# Designing a minibinder against a Gemmataceae regulatory-like domain

The target is a carboxypeptidase regulatory-like domain-containing protein from Gemmataceae, and the binder is a 91-residue minibinder.

Target sequence: MANFKFPRRFLRGFLGLALVFTGTACSQDSRTPVYPVQGELRYRGKPVAGAWVVFHATQGDRLRALKPFGKTDASGAFQLRTYEGTDGAPAAEYAVTVTWPGPIPKGDPDATEGPDQFRGRYADPTQSKWKVRIEPGENRLPRMDLESADRPG

Starting binder: DEEEIRELFEFFEEELDDVKSVAEFREKFREFLFRNPEDFRDFFRRRRVRRRRRRFMRDLEEEEADVAPDEFARVLKRMLRRFFRRILRRR

The predicted pose of the binder on its target:
Amino acid sequence: MANFKFPRRFLRGFLGLALVFTGTACSQDSRTPVYPVQGELRYRGKPVAGAWVVFHATQGDRLRALKPFGKTDASGAFQLRTYEGTDGAPAAEYAVTVTWPGPIPKGDPDATEGPDQFRGRYADPTQSKWKVRIEPGENRLPRMDLESADRPG
Amino acid sequence: DEEEIRELFEFFEEELDDVKSVAEFREKFREFLFRNPEDFRDFFRRRRVRRRRRRFMRDLEEEEADVAPDEFARVLKRMLRRFFRRILRRR
């Protein structure tokens, strides 16, 4: 009856951590509902490809941990993921951050990213000027223009 | 803030059960870093952390050559836990 395969491995599931994230491998009843979100990113009038867009909930400790995110494609478009695929984000208010890595340096084999081409200008959620509310249903966000192309140049 | 970083590492480790290659791990690690830029901005700037991460990735690439894909996630997680313990120690 008592069959010990690896006694210490299963004690982790018994610790009762305050952290509940069963939304990746188990039933969907424990996951916060998410709703589709798509948007578009431009910088000086041009699409921004390969940028990471992260949504930081402004209220709720559990929502702050989820951090819906997306990566812009060649047209500057993105779709958010919270758990899997492009499932979207919970209904809430978010501060949006953007980072735009350059090419990975060839002389640094441990680099996972190039330097942020925005030099951190849009990377601090406490300084974000982009506040977005996500609601139940489909969310097609207004285009985000990080810097206007209204200057001739 | 070490405690928050440790909790983030524990979350990240649980997303690795189906990883079968270094290439898959690199992508998940990029998502992990970019998804949490505020928490990691200063931490991964440290030269000691960057140097240890480079060494970890090199060792992982060497292990990939010797490990079957269905065993890779176990080897990865063991190496990753050792890496996280080392970079979280202040000395």
């Amino acid at each position: 009856m008592a069959n010990f395969k690896f006694p210490r491995r299963f004690l982790r599931g018994f610790l009762g951590l305050a952290l509940v994230f069963t939304g990746t491998a188990c039933s969907q009843d424990s996951r916060t509902p998410v709703y589709p979100v798509q948007g578009e990113l431009r910088y000086r009038g041009k699409p921004v490809a390969g940028a990471w867009v992260v949504f930081h909930a402004t209220q709720g400790d559990r929502l702050r941990a989820l951090k819906p995110f997306g990566k812009t494609d060649a047209s500057g478009a993105f779709q958010l993921r919270t758990y899997e695929g492009t499932d979207g984000a919970p209904a809430a208010e978010y501060a949006v951050t953007v980072t735009w890595p350059g090419p990975i340096p060839k002389g640094d084999p441990d680099a996972t990213e190039g330097p942020d081409q925005f030099r951190g200008r849009y990377a601090d959620p406490t300084q974000s000027k982009w506040k977005v509310r996500i609601e139940p249903g489909e969310n097609r966000l207004p285009r985000m223009d990080l810097e206007s192309a209204d200057r001739p140049g | 803030d070490e405690e928050e970083i440790r909790e983030l590492f524990e979350f990240f480790e649980e997303e690795l059960d189906d990883v079968k290659s270094v290439a898959e791990f690199r992508e998940k690690f990029r998502e992990f870093l970019f998804r949490n830029p505020e928490d990691f901005r200063d931490f991964f700037r440290r030269r000691r952390v960057r140097r240890r991460r480079r060494r970890f990735m090199r060792d992982l690439e060497e292990e990939e050559a010797d490990v079957a894909p269905d065993e890779f996630a176990r080897v990865l997680k063991r190496m990753l836990r050792r890496f996280f313990r080392r970079i979280l120690r202040r000395r």

Every structure and every verdict on binding below comes from computation; nothing here has been measured in a laboratory.

## Helices 2 to 4 around Trp52, Thr112 and Ala123

How does a candidate carrying Phe34 to Lys and Arg53 to Tyr look for binding? Poor: binding is predicted to deteriorate by a wide margin, so the starting design remains the parent. In that parent, the binder's Phe34, on helix 2, rests against the target's Trp52, Pro101 and Glu113, while Arg53, on helix 4, touches the target's Thr112. The candidate is not placed with confidence, so its new contacts can't be read. A likely factor is that Lys puts a flexible charge where an aromatic ring had packed beside Trp52, though the pair was tested together and Arg53 to Tyr may share the blame.

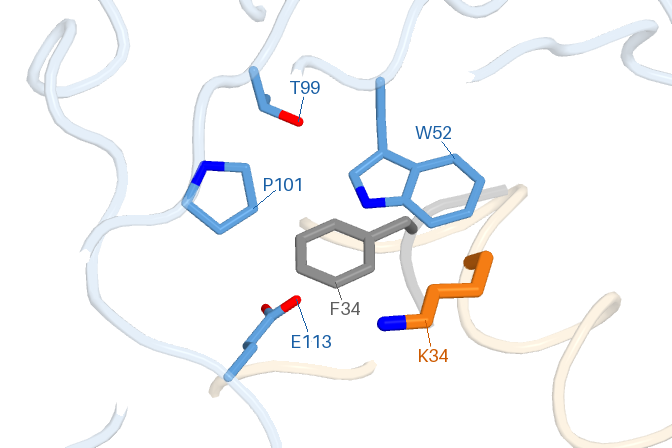
Close-up of Phe34 to Lys, with the old side chain in gray, the new one in orange and the target's Trp52, Thr99, Pro101 and Glu113 in blue. Each close-up shows one of several predicted models, with close polar atoms joined by dashes; some don't hold up in repeat predictions, and the text doesn't count them.

Would you classify Glu38 to Phe with Arg53 to Phe as affinity-enhancing, affinity-reducing or neutral toward the target? Neutral, by prediction: the candidate comes out about level with the parent and is not carried forward. Glu38, at the start of helix 3, makes only slight contact with the target's Ala123. Phe38 reaches more, covering Ala123, Asp124 and Pro125. On helix 4, Phe53 loses the steady contact that Arg53 had with Thr112. The binder also shifts, with helix 1 gaining contacts to the target's Arg62, Leu63 and Arg64 while Arg30 and Arg35 give up hydrogen bonds to the target's backbone. Gains and losses may simply offset each other.

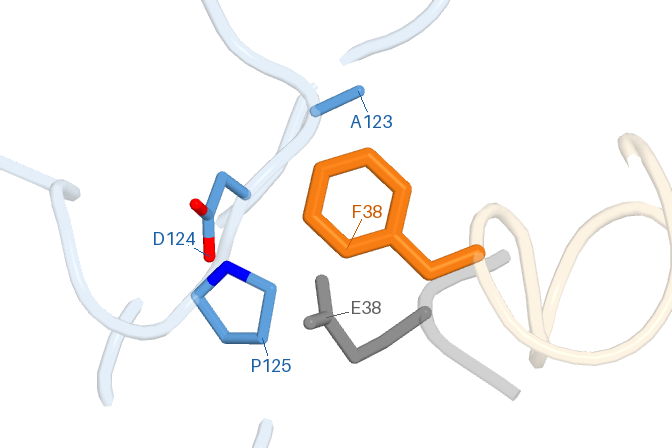
Close-up of Glu38 to Phe beside the target's Ala123, Asp124 and Pro125.

## Helix 2 against Trp52, Phe69 and Arg81

Does replacing Glu31 with Tyr and Arg81 with Leu cost us anything in binding to the target? Yes, a great deal of binding is predicted to be lost, and the parent stands. The binder's Glu31 sits on helix 2, packed against the target's Trp52 and Phe69 and forming a salt bridge with the target's Arg81. The binder's own Arg81, on helix 5, has no steady contact with the target. No reliable pose emerges for the candidate. Tyr could still offer packing, but it has no negative charge to pair with the target's Arg81, which is a plausible reason for the drop.

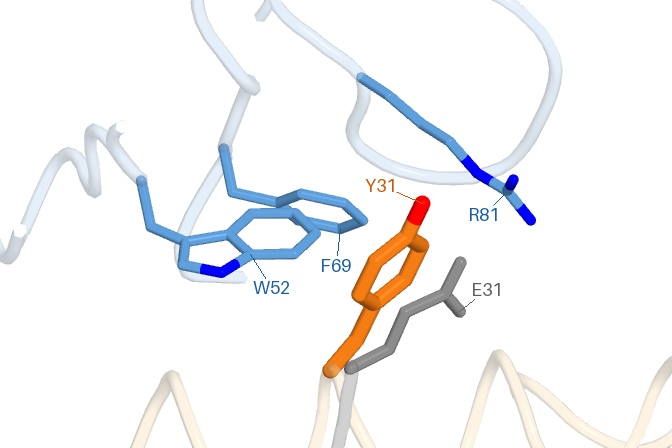
Close-up of Glu31 to Tyr near the target's Trp52, Phe69 and Arg81.

Is the effect of Arg30 to Lys plus Glu31 to Asp on affinity positive, negative or null? Negative, the model predicts, and the parent is kept. Both replacements preserve charge. In the parent, the side chain of Arg30 hydrogen-bonds to the backbone of the target's Thr112 and lies near the like-charged Lys71; Glu31 has the contacts just described. The candidate's placement is too uncertain to show what replaces them. Asp is shorter than Glu, so it may not reach the target's Arg81 while also packing as Glu does. The test can't separate that from the change at position 30.

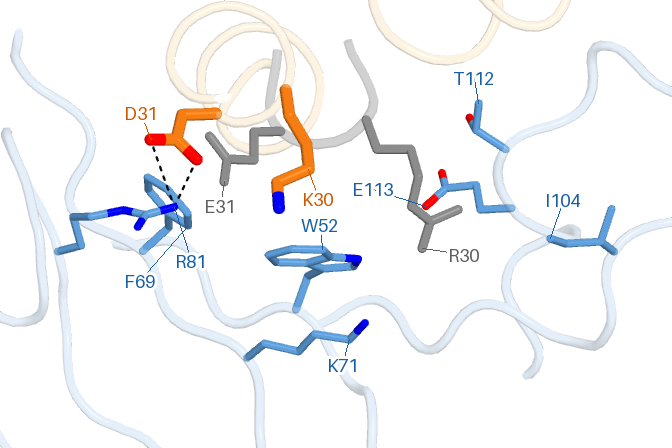
Close-up of Arg30 to Lys and Glu31 to Asp, with the target's Trp52, Phe69, Lys71, Arg81, Ile104, Thr112 and Glu113.

How does Arg35 to Glu, joined by Arg54 to Val, look for binding? Poor, with a large predicted loss, and the parent is unchanged. Arg35, on helix 2, packs on the target's Phe69, and its side chain hydrogen-bonds to the backbone of Leu66, Lys67 and Thr82. Arg54, on helix 4, lies against the target's Pro109 and Asp110. The candidate has no dependable pose. On charge alone, Glu might seem welcome near the target's Lys67 and Arg81, so charge doesn't explain this result. Val54, for its part, gives up a positive charge beside Asp110.

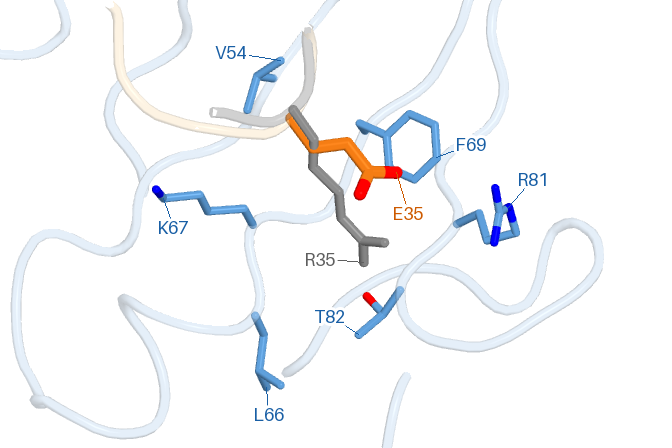
Close-up of Arg35 to Glu, laid onto the earlier design's pose, with the target's Val54, Leu66, Lys67, Phe69, Arg81 and Thr82.

Would Glu14 to Leu with Arg35 to Leu be affinity-enhancing, affinity-reducing or neutral? Affinity-reducing, according to the prediction, so the parent carries on. Glu14, on helix 1, has no steady contact with the target, whereas Arg35 has the packing and backbone hydrogen bonds already described. The model doesn't settle on where this candidate binds. Leu is shorter than Arg and can't form side-chain hydrogen bonds, which may be why it is a weak substitute, although Glu14 to Leu was changed at the same time.

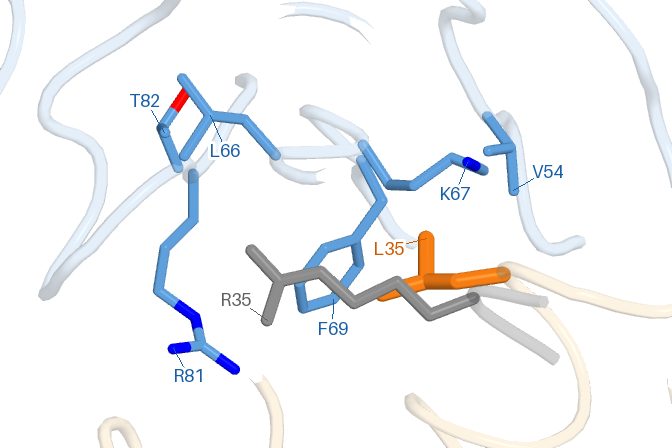
Close-up of Arg35 to Leu near the target's Val54, Leu66, Lys67, Phe69, Arg81 and Thr82.

Does swapping Glu31 to Arg and Phe34 to Glu cost any binding? Yes, the predicted loss is large, and the parent remains. These helix 2 neighbors both face the target's Trp52; Glu31 also pairs with the target's Arg81, and Phe34 also touches Pro101 and Glu113. The candidate yields no trustworthy interface. The likely trouble is charge: Arg31 would face the target's Arg81, and Glu34 would sit near the target's Glu113, like against like in both places.

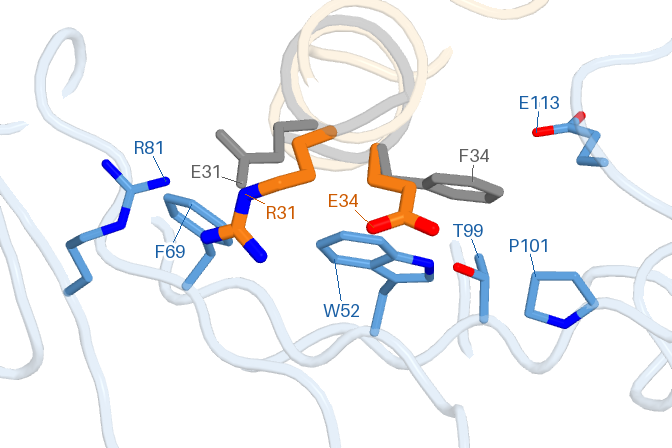
Close-up of Glu31 to Arg and Phe34 to Glu, laid onto the earlier design's pose, with the target's Trp52, Phe69, Arg81, Thr99, Pro101 and Glu113.

Is the effect of Arg35 to Asn with Glu38 to Val on affinity positive, negative or null? Strongly negative, as predicted, and the parent holds its place. Arg35 packs on the target's Phe69 and bonds to nearby backbone, while Glu38 only grazes Ala123. The candidate can't be placed with confidence. Asn is polar but much shorter than Arg, so it probably can't span the same stretch of target. Glu38 had little contact to lose, yet its share of the result remains unknown.

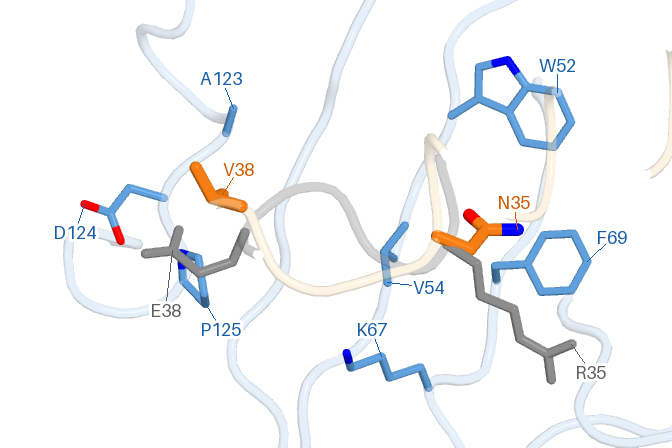
Close-up of Arg35 to Asn and Glu38 to Val, laid onto the earlier design's pose, with the target's Trp52, Val54, Lys67, Phe69, Ala123, Asp124 and Pro125.

## Helix 1 beside Leu63 and Arg64

How does a candidate with Glu7 to Ile and Phe11 to Met look for binding? Promising: binding is predicted to improve, and this candidate becomes the parent. Neither original residue, both on helix 1, has a steady contact with the target. After the change, Ile7 packs on the target's Leu63 and Arg64, and Met11 packs on Arg64. The pose shifts too: Glu4 now touches Leu63, Arg41 hydrogen-bonds to Thr99, and Arg35 loses its backbone hydrogen bonds. A nonpolar side chain at position 7 plausibly suits Leu63 better than a charged one, but the two replacements can't be credited separately.

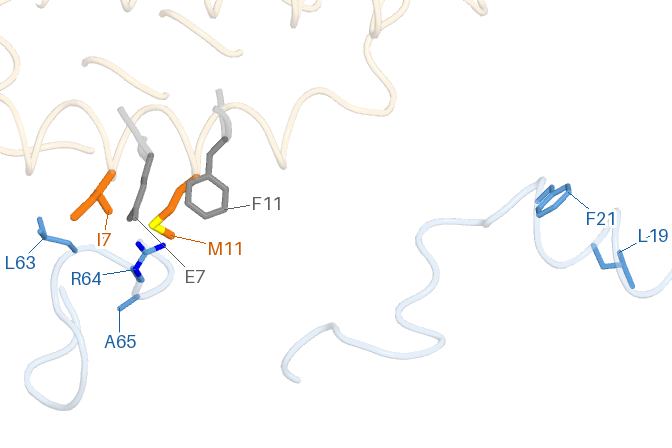
Close-up of Glu7 to Ile and Phe11 to Met, with the target's Leu19, Phe21, Leu63, Arg64 and Ala65.

Would you call Ile7 to Asp with Arg35 to Glu affinity-enhancing, affinity-reducing or neutral? Affinity-reducing, and heavily so in the prediction; the new parent stays. Ile7 has its packing on the target's Leu63 and Arg64, and Arg35 still lies on Phe69. The candidate's pose is unreliable. Asp7 would swap a greasy side chain for a small charged one beside Leu63, a reasonable suspect, but Arg35 to Glu also accompanied a large drop before.

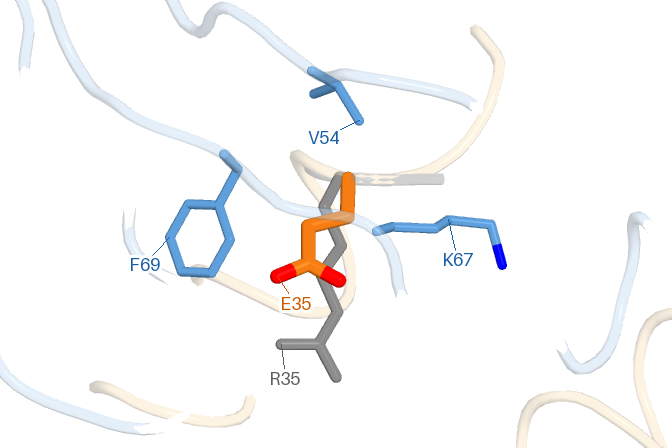
Close-up of Arg35 to Glu, laid onto the earlier design's pose, with the target's Val54, Lys67 and Phe69.

## Helices 1 and 2 near Arg62, Lys67 and Glu113

Does Glu4 to Asp together with Leu33 to Arg cost us anything in binding? No, binding is predicted to improve, and the candidate is carried forward as the parent. On helix 1, Glu4 packs on the target's Leu63; Asp4 keeps that contact and adds a salt bridge with Arg62. On helix 2, Leu33 makes only light contact with the target's Glu113, while Arg33 forms a salt bridge with it. Asn36 also gains a hydrogen bond to the target's Lys67, and Asp39 a salt bridge with Arg62, though Arg41 loses its bond to Thr99. Better charge matching probably helps, without showing which replacement matters more.

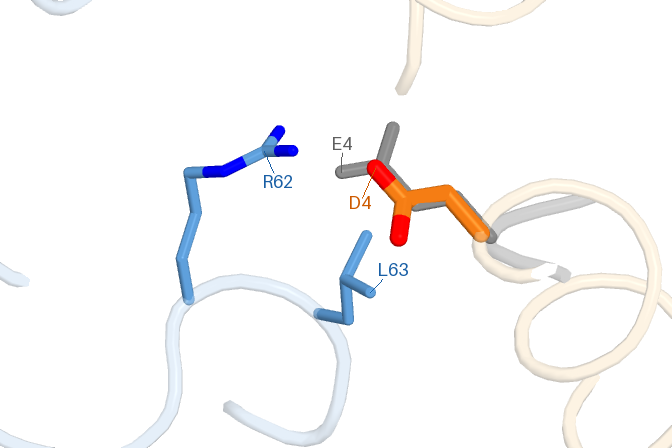
Close-up of Glu4 to Asp near the target's Arg62 and Leu63.

Is the effect of Asp4 to Trp and Arg35 to Trp on affinity positive, negative or null? Negative, with a large predicted drop, so the parent is retained. Asp4 has its salt bridge with the target's Arg62, and Arg35 now packs on Val54, Lys67 and Phe69. With two Trp residues in their place, the model finds no convincing pose. Trp is large and aromatic but uncharged, so at position 4 it can't replace the salt bridge. Bulk alone evidently doesn't guarantee a fit at position 35 either.

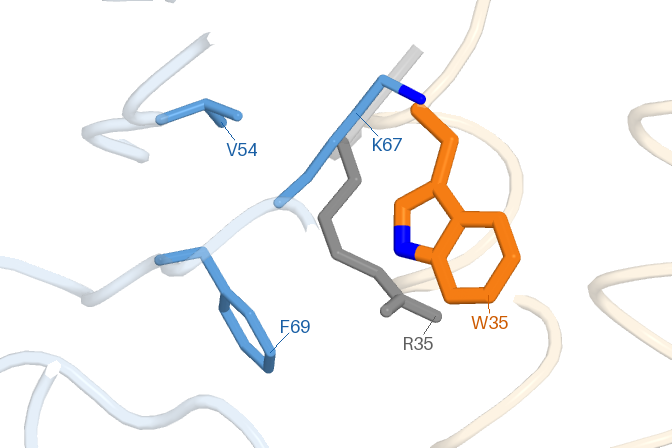
Close-up of Arg35 to Trp, laid onto the earlier design's pose, with the target's Val54, Lys67 and Phe69.

How does Arg33 to Pro with Asn36 to Phe look for binding? Poor; a severe loss is predicted, and the parent is unaffected. Arg33 holds the salt bridge with the target's Glu113. Asn36, in the loop after helix 2, packs on the target's Lys67 and hydrogen-bonds to it. The candidate's interface can't be read with any confidence. Pro generally disrupts a helix and carries no charge, so it may harm both the binder's shape and this contact; Phe36 also lacks a polar side chain for Lys67.

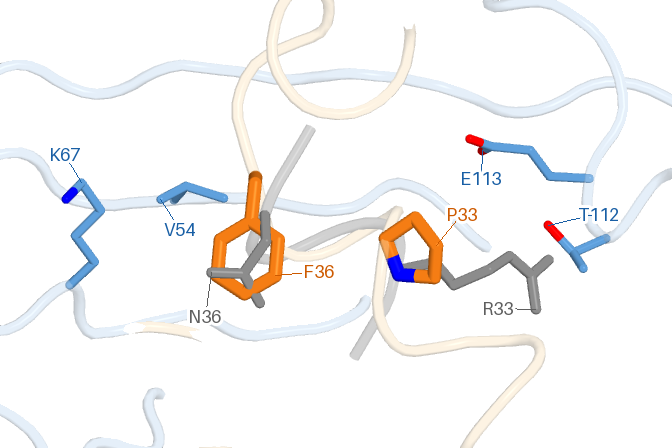
Close-up of Arg33 to Pro and Asn36 to Phe, with the target's Val54, Lys67, Thr112 and Glu113.

## From Arg81 across to Thr99 and Asp124

Would Glu31 to Met plus Pro37 to Leu be affinity-enhancing, affinity-reducing or neutral? Affinity-reducing, the model predicts, and the parent remains. Here the new contacts are readable. Met31 still packs on the target's Trp52 and Phe69, but the salt bridge with the target's Arg81 is gone. At the start of helix 3, Pro37 had only light contacts; Leu37 packs on Thr99, and Glu38 gains contact with Pro125. The lost salt bridge is the likeliest cause, since packing at position 31 survives.

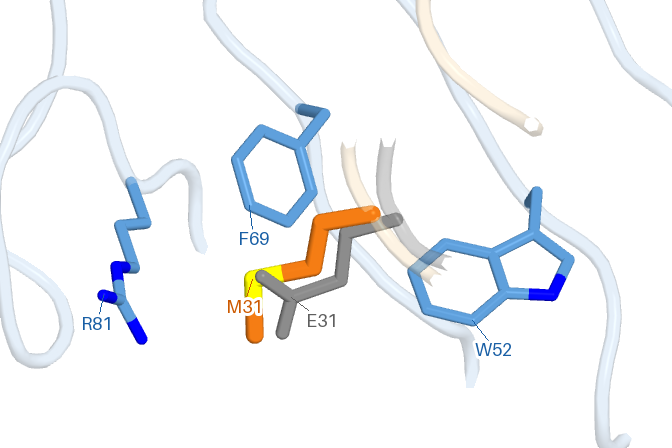
Close-up of Glu31 to Met near the target's Trp52, Phe69 and Arg81.

Does replacing Pro37 with Tyr and Glu38 with Lys cost any binding? No, it is predicted to gain a great deal, and this candidate becomes the parent. Tyr37 packs on the target's Thr99 and Ala123, where Pro37 had only brushed the surface. Glu38 had been close to the target's Asp124, negative beside negative; Lys38 keeps the packing and forms a salt bridge instead. Ile7 loses its contact with Arg64 but keeps Leu63. Reversing the charge at position 38 is a natural explanation, though Tyr37 arrived with it and may contribute just as much.

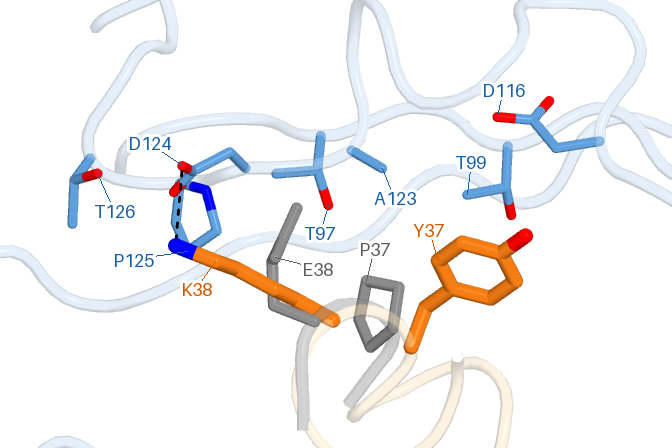
Close-up of Pro37 to Tyr and Glu38 to Lys, with the target's Thr97, Thr99, Asp116, Ala123, Asp124, Pro125 and Thr126.

That last candidate is the best overall, and is predicted to bind far better than the starting design.

Final binder: DEEDIRILFEMFEEELDDVKSVAEFREKFREFRFRNYKDFRDFFRRRRVRRRRRRFMRDLEEEEADVAPDEFARVLKRMLRRFFRRILRRR

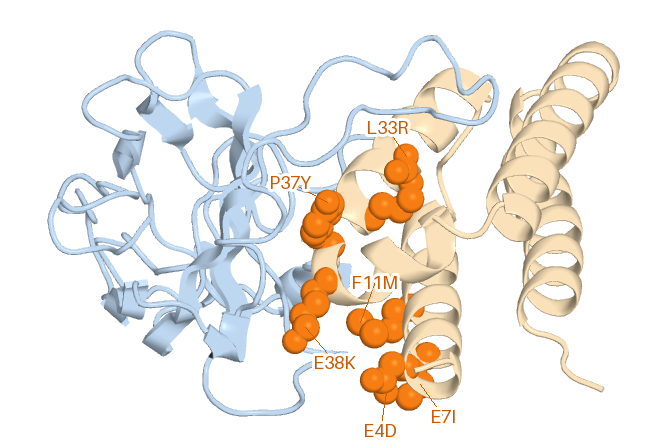
The whole final complex, with the target in pale blue, the binder in pale orange and the side chains that differ from the start shown as orange spheres.

## What this target wants from a binder

The predictions favor a helix 2 that keeps Glu31, Phe34 and Arg35. Position 31 calls for a negative side chain long enough to pair with the target's Arg81 while packing on Trp52 and Phe69; Tyr, Asp, Arg and Met all came with losses. Position 34 favors an aromatic ring over Lys or Glu. Position 35 favors Arg over Glu, Leu, Asn or Trp, but its backbone hydrogen bonds seem dispensable, since binding was predicted to improve after they vanished. All of these replacements were tested in pairs, so the evidence is consistent rather than clean.

Around that core, the predictions favor matching charges: Asp4 toward the target's Arg62, Arg33 toward Glu113 and Lys38 toward Asp124. They also favor a nonpolar residue at position 7 against Leu63, a polar Asn at position 36 beside Lys67, and Tyr at position 37 over Thr99 and Ala123. What to avoid is like charge facing like, Pro within helix 2, and trading a well-placed charged residue for sheer bulk.